# Shaping a nanobody for a Lactobacillus thioredoxin domain

The site on this target, a thioredoxin domain-containing protein from Lactobacillus, poses a mixed chemical problem. Aromatic and aliphatic side chains lie beside acidic residues and exposed backbone, so a binder must cover a greasy patch while satisfying its polar rim. All structures here are modeled, and every effect on binding is a prediction drawn from them.

Target sequence, possibly one domain of the protein: MKVIKKEEKTTLDNAILYFNDAGCSLCYTENQAVERLDSEFGNIIPIYKVDANENFDLAKKYQVYSAPSVVLIKNGNKVDQFSKHLDFDQMKIVFNYYFGGLKNDR

Starting nanobody: QVQLQESGGGLVQAGGSLRLSCAASGSISSLRWLGWYRQAPGKQRELVAVIFGGFLYYADSVKGRFTISRDNAKNTVYLQMDSLRPEDTAVYYCNAISADPISQNYWGQGTQVTVSS

Backbone model:
């Protein structure tokens, strides 16, 4: 899983941003679900782990108010956001809904 | 703020049918994930069927036999289960996720389905 470094400016076209907080006990289970998603689909679109405490500009831009949060970006725009814990199966269904047509790697 | 209550479980012979209902205490028209999970004794909970936006998903083990649907006027989600098999025996759970700005993940209490051979 790719990590967005502090103050890095990144142009995001198709991406998933996983906002977390190092002190978040609920993030342990969400980390496992996101790692499984990355192993299966990270070659189709990039999945970024974002430390919410070190990336206030990104959190503000995408209106992220809590961790864990998963933000989906398609064609440069936020198309969905999930606050609270999602399991791997829920994430996979959401991923395929928004990004299932991008399975051909170019 | 949404409470989910399943009903319609019971004992049925193999080859039979059941219709599960999941009544919501609030409007389901604003819920964008409406799904059914099941958990058999000694196994992990598994996803069975989902309505997400306009997308329908079915686990391979139930595809062609189970149908998920919703009735927004009754705030109810259904799972029609046909051609039931003993391996469909499980506790079935209704699951929903609310719309923005803050998604909430809601679970029902479960209803037992037992399929005898």
């Amino acid at each position: 899983m790719k990590v967005i470094k502090k103050e890095e400016k990144t142009t995001l076209d198709n991406a998933i941003l996983y906002f977390n907080d190092a002190g978040c006990s609920l993030c342990y289970t969400e980390n496992q679900a996101v790692e499984r998603l990355d192993s299966e689909f990270g070659n189709i679109i990039p999945i970024y782990k974002v430390d919410a405490n070190e990336n206030f500009d990104l959190a503000k831009k995408y209106q992220v108010y809590s961790a864990p949060s998963v933000v989906l970006i398609k064609n440069g725009n936020k198309v969905d956001q999930f606050s609270k814990h999602l399991d791997f199966d829920q994430m996979k269904i959401v991923f395929n809904y928004y990004f299932g047509g991008l399975k051909n790697d170019r | 703020q949404v409470q989910l209550q399943e009903s319609g479980g019971g004992l049925v012979q193999a080859g039979g049918s059941l219709r599960l209902s999941c009544a919501a205490s609030g409007s389901i028209s604003s819920l964008r994930w409406l799904g059914w999970y099941r958990q058999a004794p000694g196994k992990q909970r598994e996803l069975v069927a989902v309505i997400f936006g306009g997308f329908l998903y079915y686990a391979d083990s139930v595809k062609g036999r189970f149908t998920i649907s919703r009735d927004n006027a009754k705030n109810t989600v259904y799972l029609q289960m046909d051609s039931l098999r003993p391996e469909d025996t499980a506790v079935y759970y209704c699951n929903a996720i609310s719309a923005d700005p803050i998604s909430q993940n809601y679970w029902g209490q479960g209803t037992q389905v037992t399929v005898s051979s």

Numbering is sequential along each chain and follows no antibody scheme. Each mutant is made from, and compared with, the template, meaning the best design so far.

## 1. W33K and D100R

In the binder's CDR1, W33 rests against the target's Q90 and I93, while D100 in CDR3 sits near a like charge, the target's D80. With both replacements, predicted affinity decreases, and the mutant has no reliable docked position. Losing tryptophan's broad surface may outweigh any relief of charge repulsion, but the two effects cannot be separated.

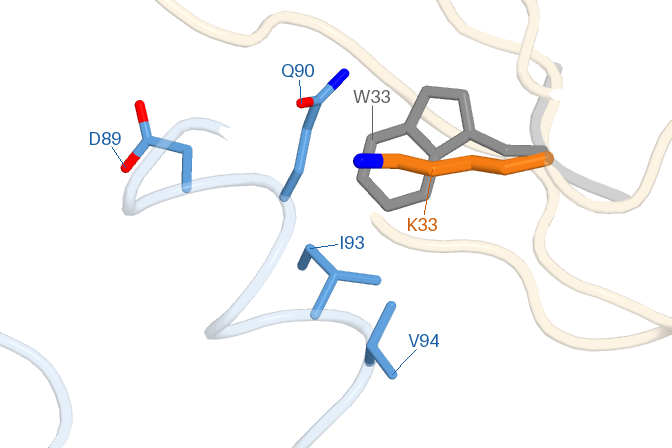
W33K, overlaid on the template's pose, near target D89, Q90, I93 and V94, with the old side chain gray, the new one orange and target residues blue. Each close-up shows one of several predicted models, with close polar atoms joined by dashes; a bond that most other predictions lack is treated as absent in the text.

## 2. Y57V

The binder's Y57, in CDR2, lies against I93 on the target's helix. Predicted binding is essentially unchanged with valine, and the template stays. V57 still reaches I93, although the binder's F55 loses touch with it. A small nonpolar group seems sufficient here.

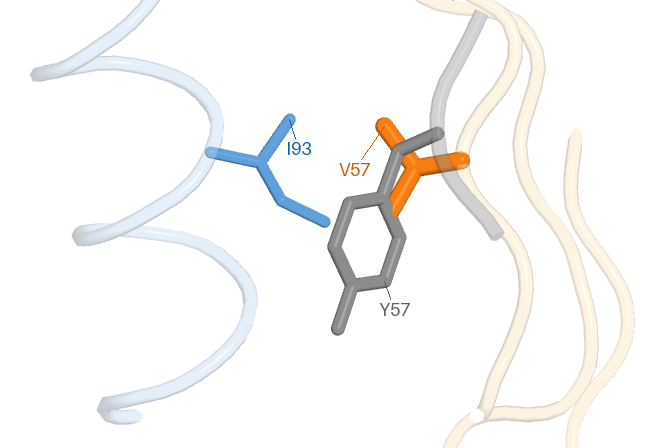
Y57V beside target I93.

## 3. R32Q

R32 in the binder's CDR1 forms a salt bridge with the target's D80, hydrogen-bonds to the backbone of Q81 and leans on F82. Predicted affinity falls with glutamine, and the model cannot place the binder with confidence. Glutamine can donate hydrogen bonds but is shorter and neutral, which points to the lost salt bridge.

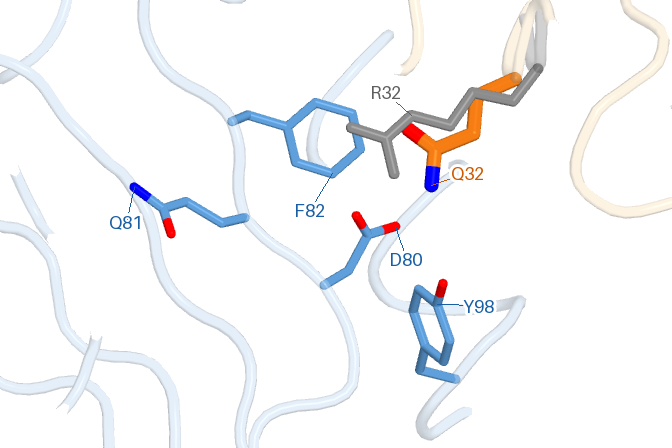
R32Q, overlaid on the template's pose, with target D80, Q81, F82 and Y98.

## 4. Y57K

Lysine now replaces the binder tyrosine that covers the target's I93. Predicted binding is reduced, and the docking becomes uncertain. Since valine is tolerated, the likely problem is a charge brought against a hydrophobic surface, more than the missing ring.

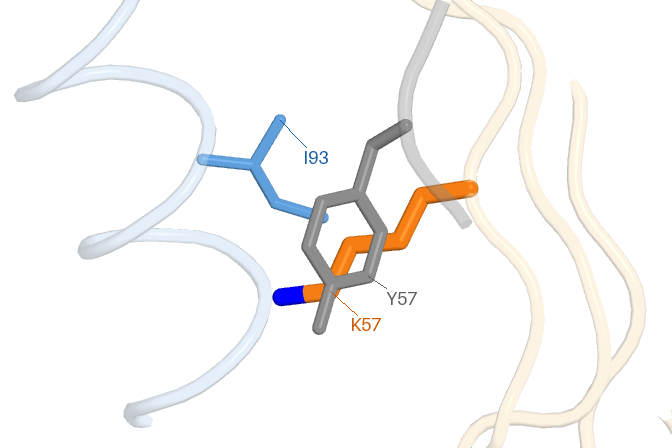
Y57K beside target I93.

## 5. F52W and S103T

The binder's F52, in CDR2, nestles among the target's F82, V94, Y97 and Y98. S103, in CDR3, hydrogen-bonds to the target's Q81 backbone and touches F82. Enlarging both makes predicted affinity fall, leaving no dependable pose. Crowding around F82 is plausible, though this mutant cannot show which replacement is responsible.

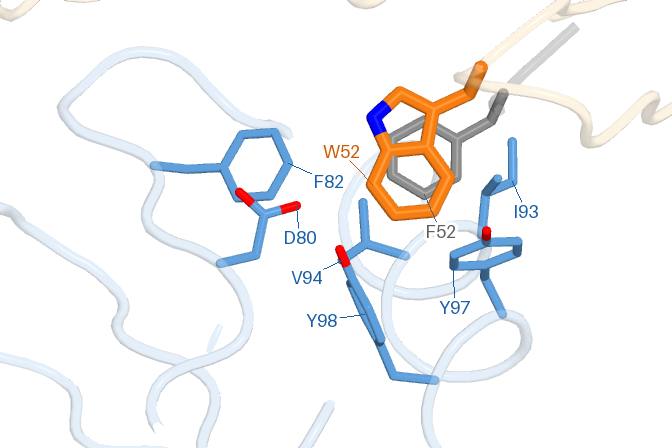
F52W among target D80, F82, I93, V94, Y97 and Y98.

## 6. R32S

Serine takes the place of the binder arginine that engages the target's D80, Q81 and F82. Predicted affinity decreases, with no trustworthy binding geometry. Serine probably has neither the reach nor the charge to maintain those interactions.

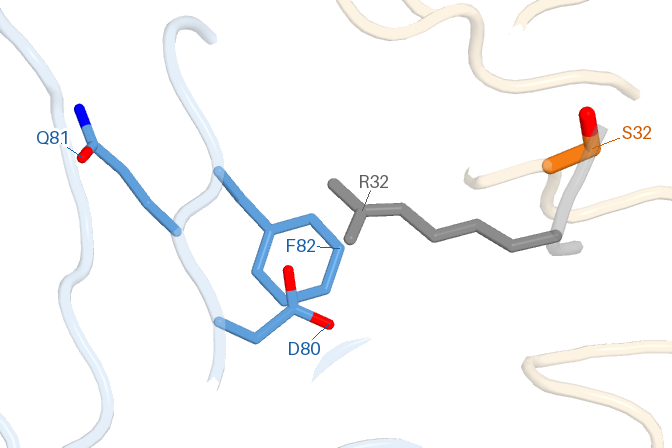
R32S with target D80, Q81 and F82.

## 7. F52V

This replacement shrinks the binder side chain lying among the target's F82, V94, Y97 and Y98. Predicted binding is reduced, and the complex is no longer confidently modeled. Valine is nonpolar but probably too small to span this largely aromatic cluster.

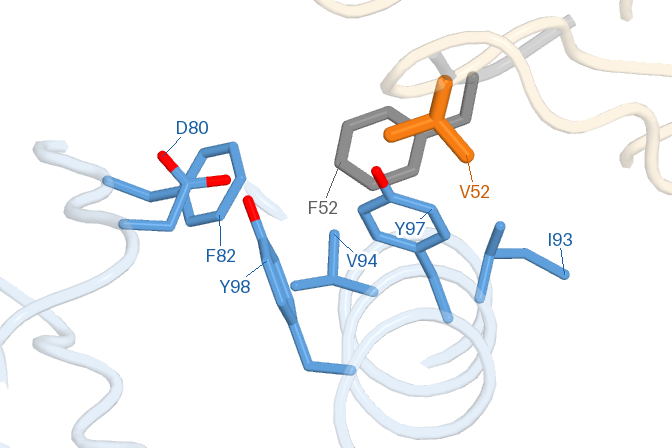
F52V among target D80, F82, I93, V94, Y97 and Y98.

## 8. F52W

Tryptophan alone now replaces the binder's F52, against the same four target residues. Predicted binding is about unchanged, so phenylalanine stays. W52 keeps all four contacts, suggesting that this template has room for a larger ring. The loss in mutant 5 therefore seems to come from S103T or from the combination.

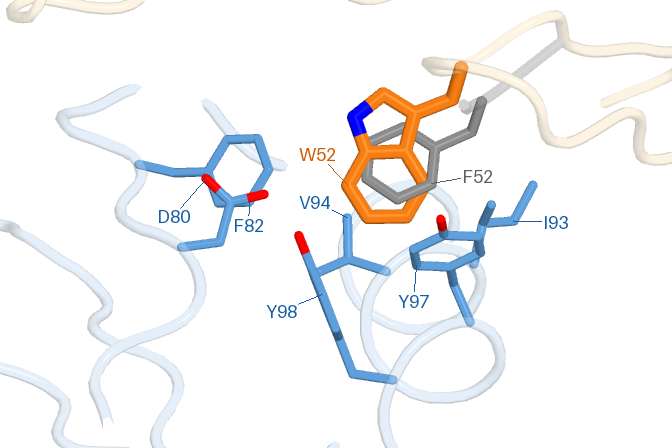
F52W with target D80, F82, I93, V94, Y97 and Y98.

## 9. R32K

Lysine offers a different positive group where the binder's arginine meets the target's D80, Q81 and F82. Predicted affinity rises, and this mutant becomes the template. K32 preserves the salt bridge, the backbone hydrogen bond and the contact with F82. That supports a need for a long, positive side chain, although the contacts do not explain lysine's advantage.

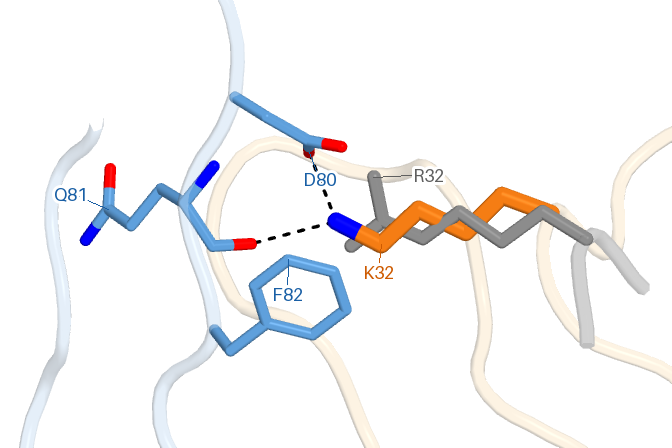
R32K with target D80, Q81 and F82.

## 10. G54D and F55L

In the binder's CDR2, G54 only grazes the target's Y97, and F55 lies across I93 and Y97. With the pair replaced, predicted affinity increases, and both replacements are carried forward.

D54 hydrogen-bonds to Y97, while L55 gives up I93 and sits against Y97 and the target's L102. The backbone at binder positions 54, 55 and 56 also hydrogen-bonds to the target's N104. These additions near the target's C-terminus may outweigh a lost salt bridge between binder R45 and target D87, but neither replacement can be credited alone.

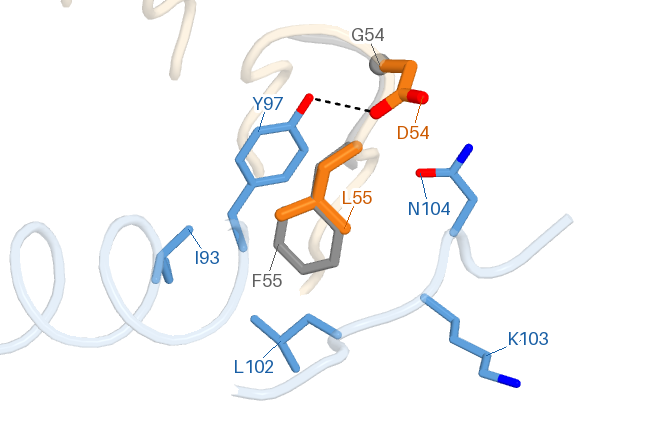
G54D and F55L near target I93, Y97, L102, K103 and N104.

## 11. K32V

The template's K32 pairs with the target's D80 and also engages Q81 and F82. With valine, predicted affinity falls. V32 makes no persistent contact with the target. As with glutamine and serine, the likely cause is a loss of both length and charge.

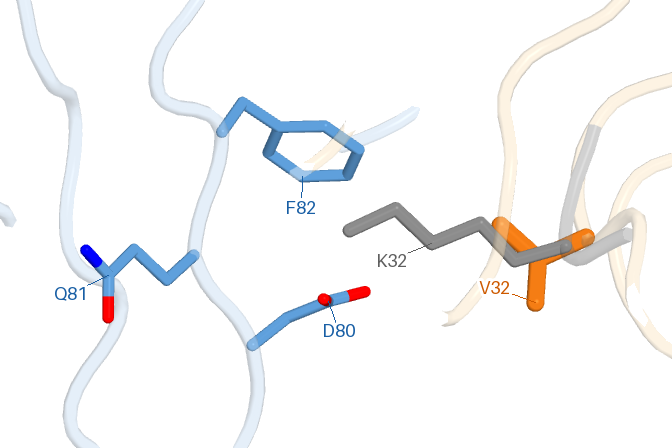
K32V with target D80, Q81 and F82.

## 12. I97L

The binder's I97, in CDR3, presses against the target's F82. Moving the side-chain branch outward by one carbon leaves predicted binding reduced. L97 keeps F82 and adds the target's L86, so the contacts do not account for the loss. Isoleucine's shape may simply support the binder's loop better.

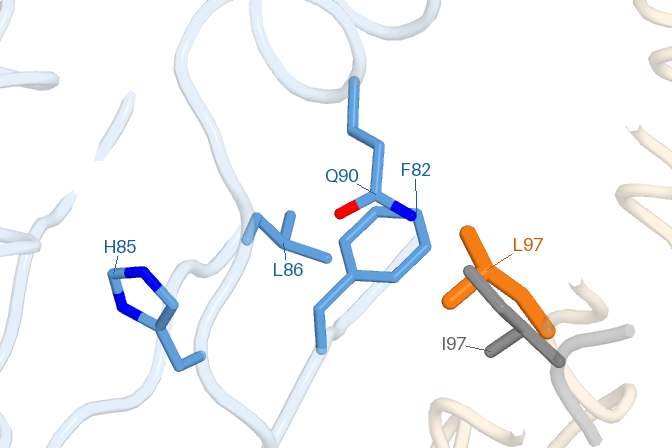
I97L near target F82, H85, L86 and Q90.

## 13. F52W with K32, D54 and L55

The binder's F52 still contacts the target's F82, V94, Y97 and Y98, now in a template carrying three replacements. This time tryptophan makes predicted affinity fall sharply.

W52 retains all four partners, but the binder loses contacts elsewhere: W33 with target V94, and the hydrogen bonds from D54 to target Y97 and from the L56 backbone to target N104. The larger ring may displace the remodeled CDR2. Tolerance in one template evidently need not carry over to another.

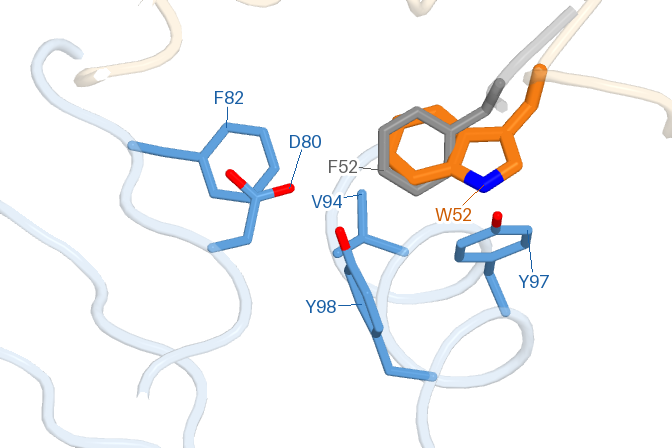
F52W with target D80, F82, V94, Y97 and Y98.

## 14. N105T

N105, in the binder's CDR3, lies against the target's H85 and hydrogen-bonds to its backbone. Predicted binding is roughly unchanged with threonine, and asparagine is retained. T105 merely brushes the target's K84. Binder W33, L56 and N95 also lose their links to target V94, N104 and Q90, respectively. Why these losses cost so little is unclear.

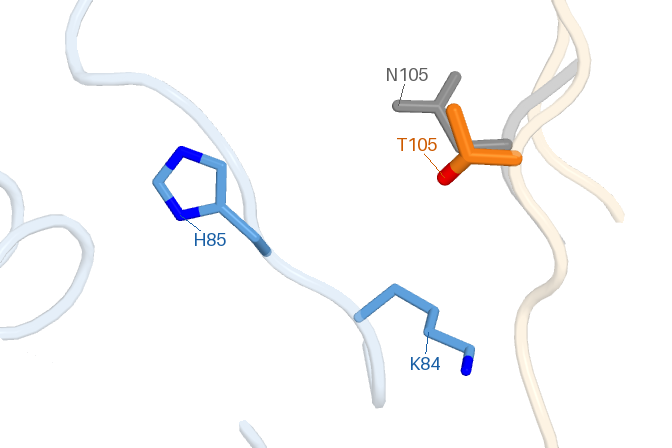
N105T near target K84 and H85.

## 15. L55V

The binder's L55 touches the target's Y97 and L102, and its backbone hydrogen-bonds to N104. Predicted affinity decreases with valine. V55 keeps only Y97, and the hydrogen bonds made by binder D54 and L56 disappear too. Leucine's extra reach probably helps hold this loop against the target.

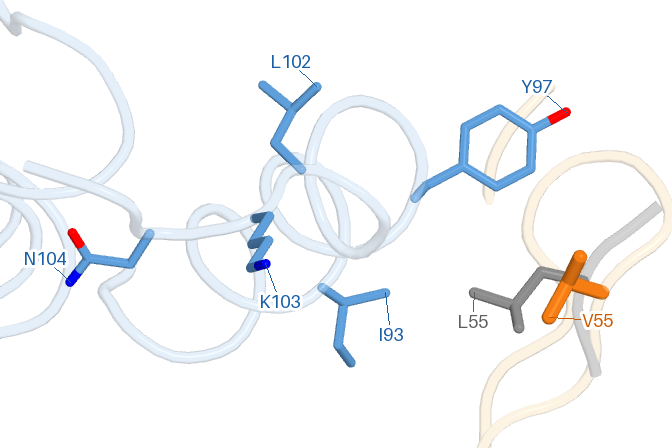
L55V near target I93, Y97, L102, K103 and N104.

## 16. Q104D

The binder's Q104, in CDR3, has no lasting partner on the target. Predicted binding is improved by aspartate, which joins the template. D104 forms a salt bridge with the target's K84, and the backbone of binder P101 gains a hydrogen bond to target S83. The new charge pair likely secures CDR3 along this target loop.

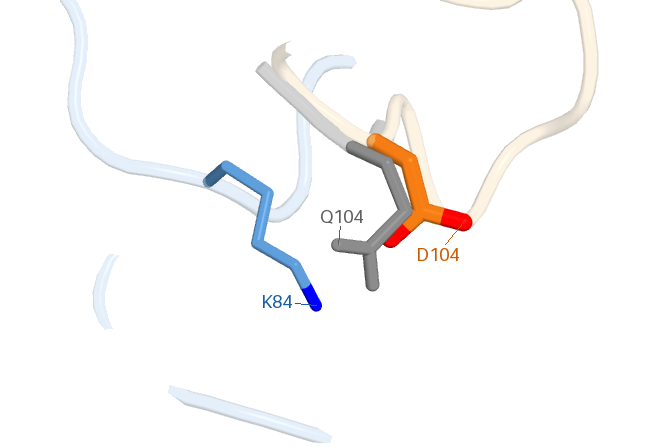
Q104D beside target K84.

## 17. N105Q

In the current template, the binder's N105 makes only glancing contact with the target's H85. Lengthening it by one methylene makes predicted affinity rise, and the replacement is kept. Q105 hydrogen-bonds to the target's H85 backbone and to Q90, as asparagine does in the starting design. The longer amide seems better placed to reach both, even though the binder's L56 loses backbone hydrogen bonds to target N104 and D105.

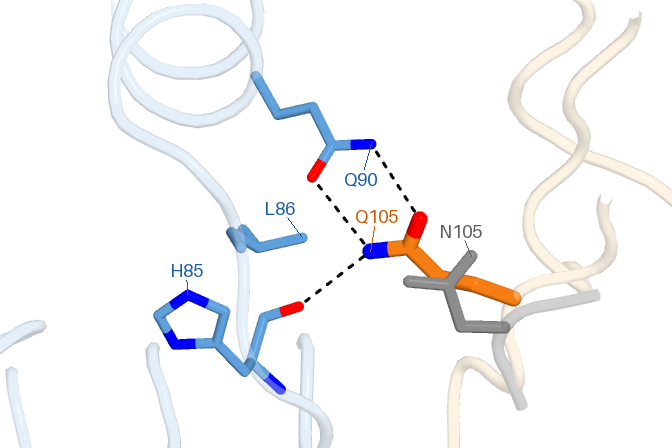
N105Q near target H85, L86 and Q90.

## 18. Q105L

Leucine replaces the binder glutamine that bridges the target's H85 backbone and Q90. Predicted affinity falls, so glutamine stays. L105 only skims the target's K84, H85 and Q90. Its side chain cannot form hydrogen bonds, and it apparently finds little nonpolar contact in return.

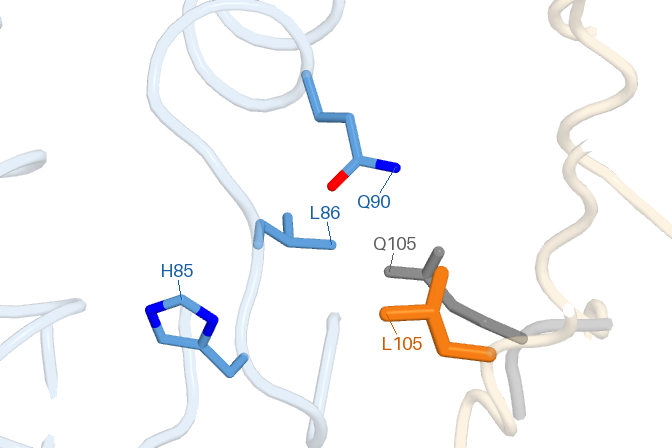
Q105L near target H85, L86 and Q90.

## What the target asks of a binder

The best design is mutant 17, which carries R32K, G54D, F55L, Q104D and N105Q. Its predicted affinity is far above that of the starting nanobody, and its interface is modeled with confidence.

Final sequence: QVQLQESGGGLVQAGGSLRLSCAASGSISSLKWLGWYRQAPGKQRELVAVIFGDLLYYADSVKGRFTISRDNAKNTVYLQMDSLRPEDTAVYYCNAISADPISDQYWGQGTQVTVSS

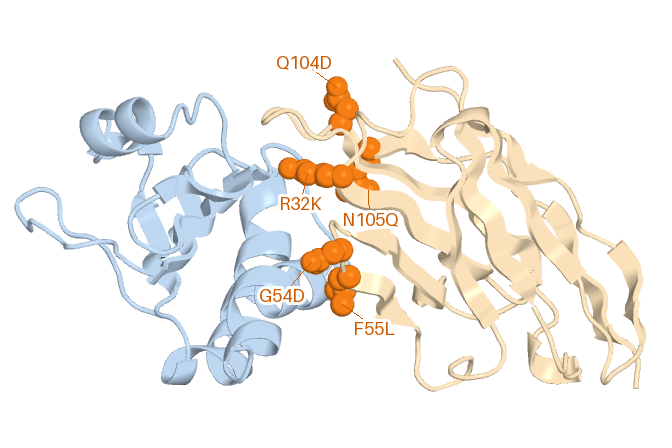
The final complex, with the target pale blue, the binder pale orange and side chains that differ from the start as orange spheres.

The predictions favor nonpolar cover over the target's F82, I93, V94, Y97 and Y98. On the binder, that means phenylalanine at 52, leucine at 55, isoleucine at 97 and tyrosine or valine at 57. Binder W33 and framework L47 add to this cover, while Y37 and S103 supply hydrogen bonds, though none of these four is tested alone.

Around the rim, they favor matched polar groups: binder K32 for target D80, binder D104 for target K84, and binder Q105 for the target's H85 backbone and Q90. Binder D54, introduced together with L55, adds a hydrogen bond to target Y97.

The predictions argue against short, neutral residues at binder position 32, lysine at 57, valine at 52 or 55, and leucine at 97 or 105. They also disfavor tryptophan at 52 once K32, D54 and L55 are in place.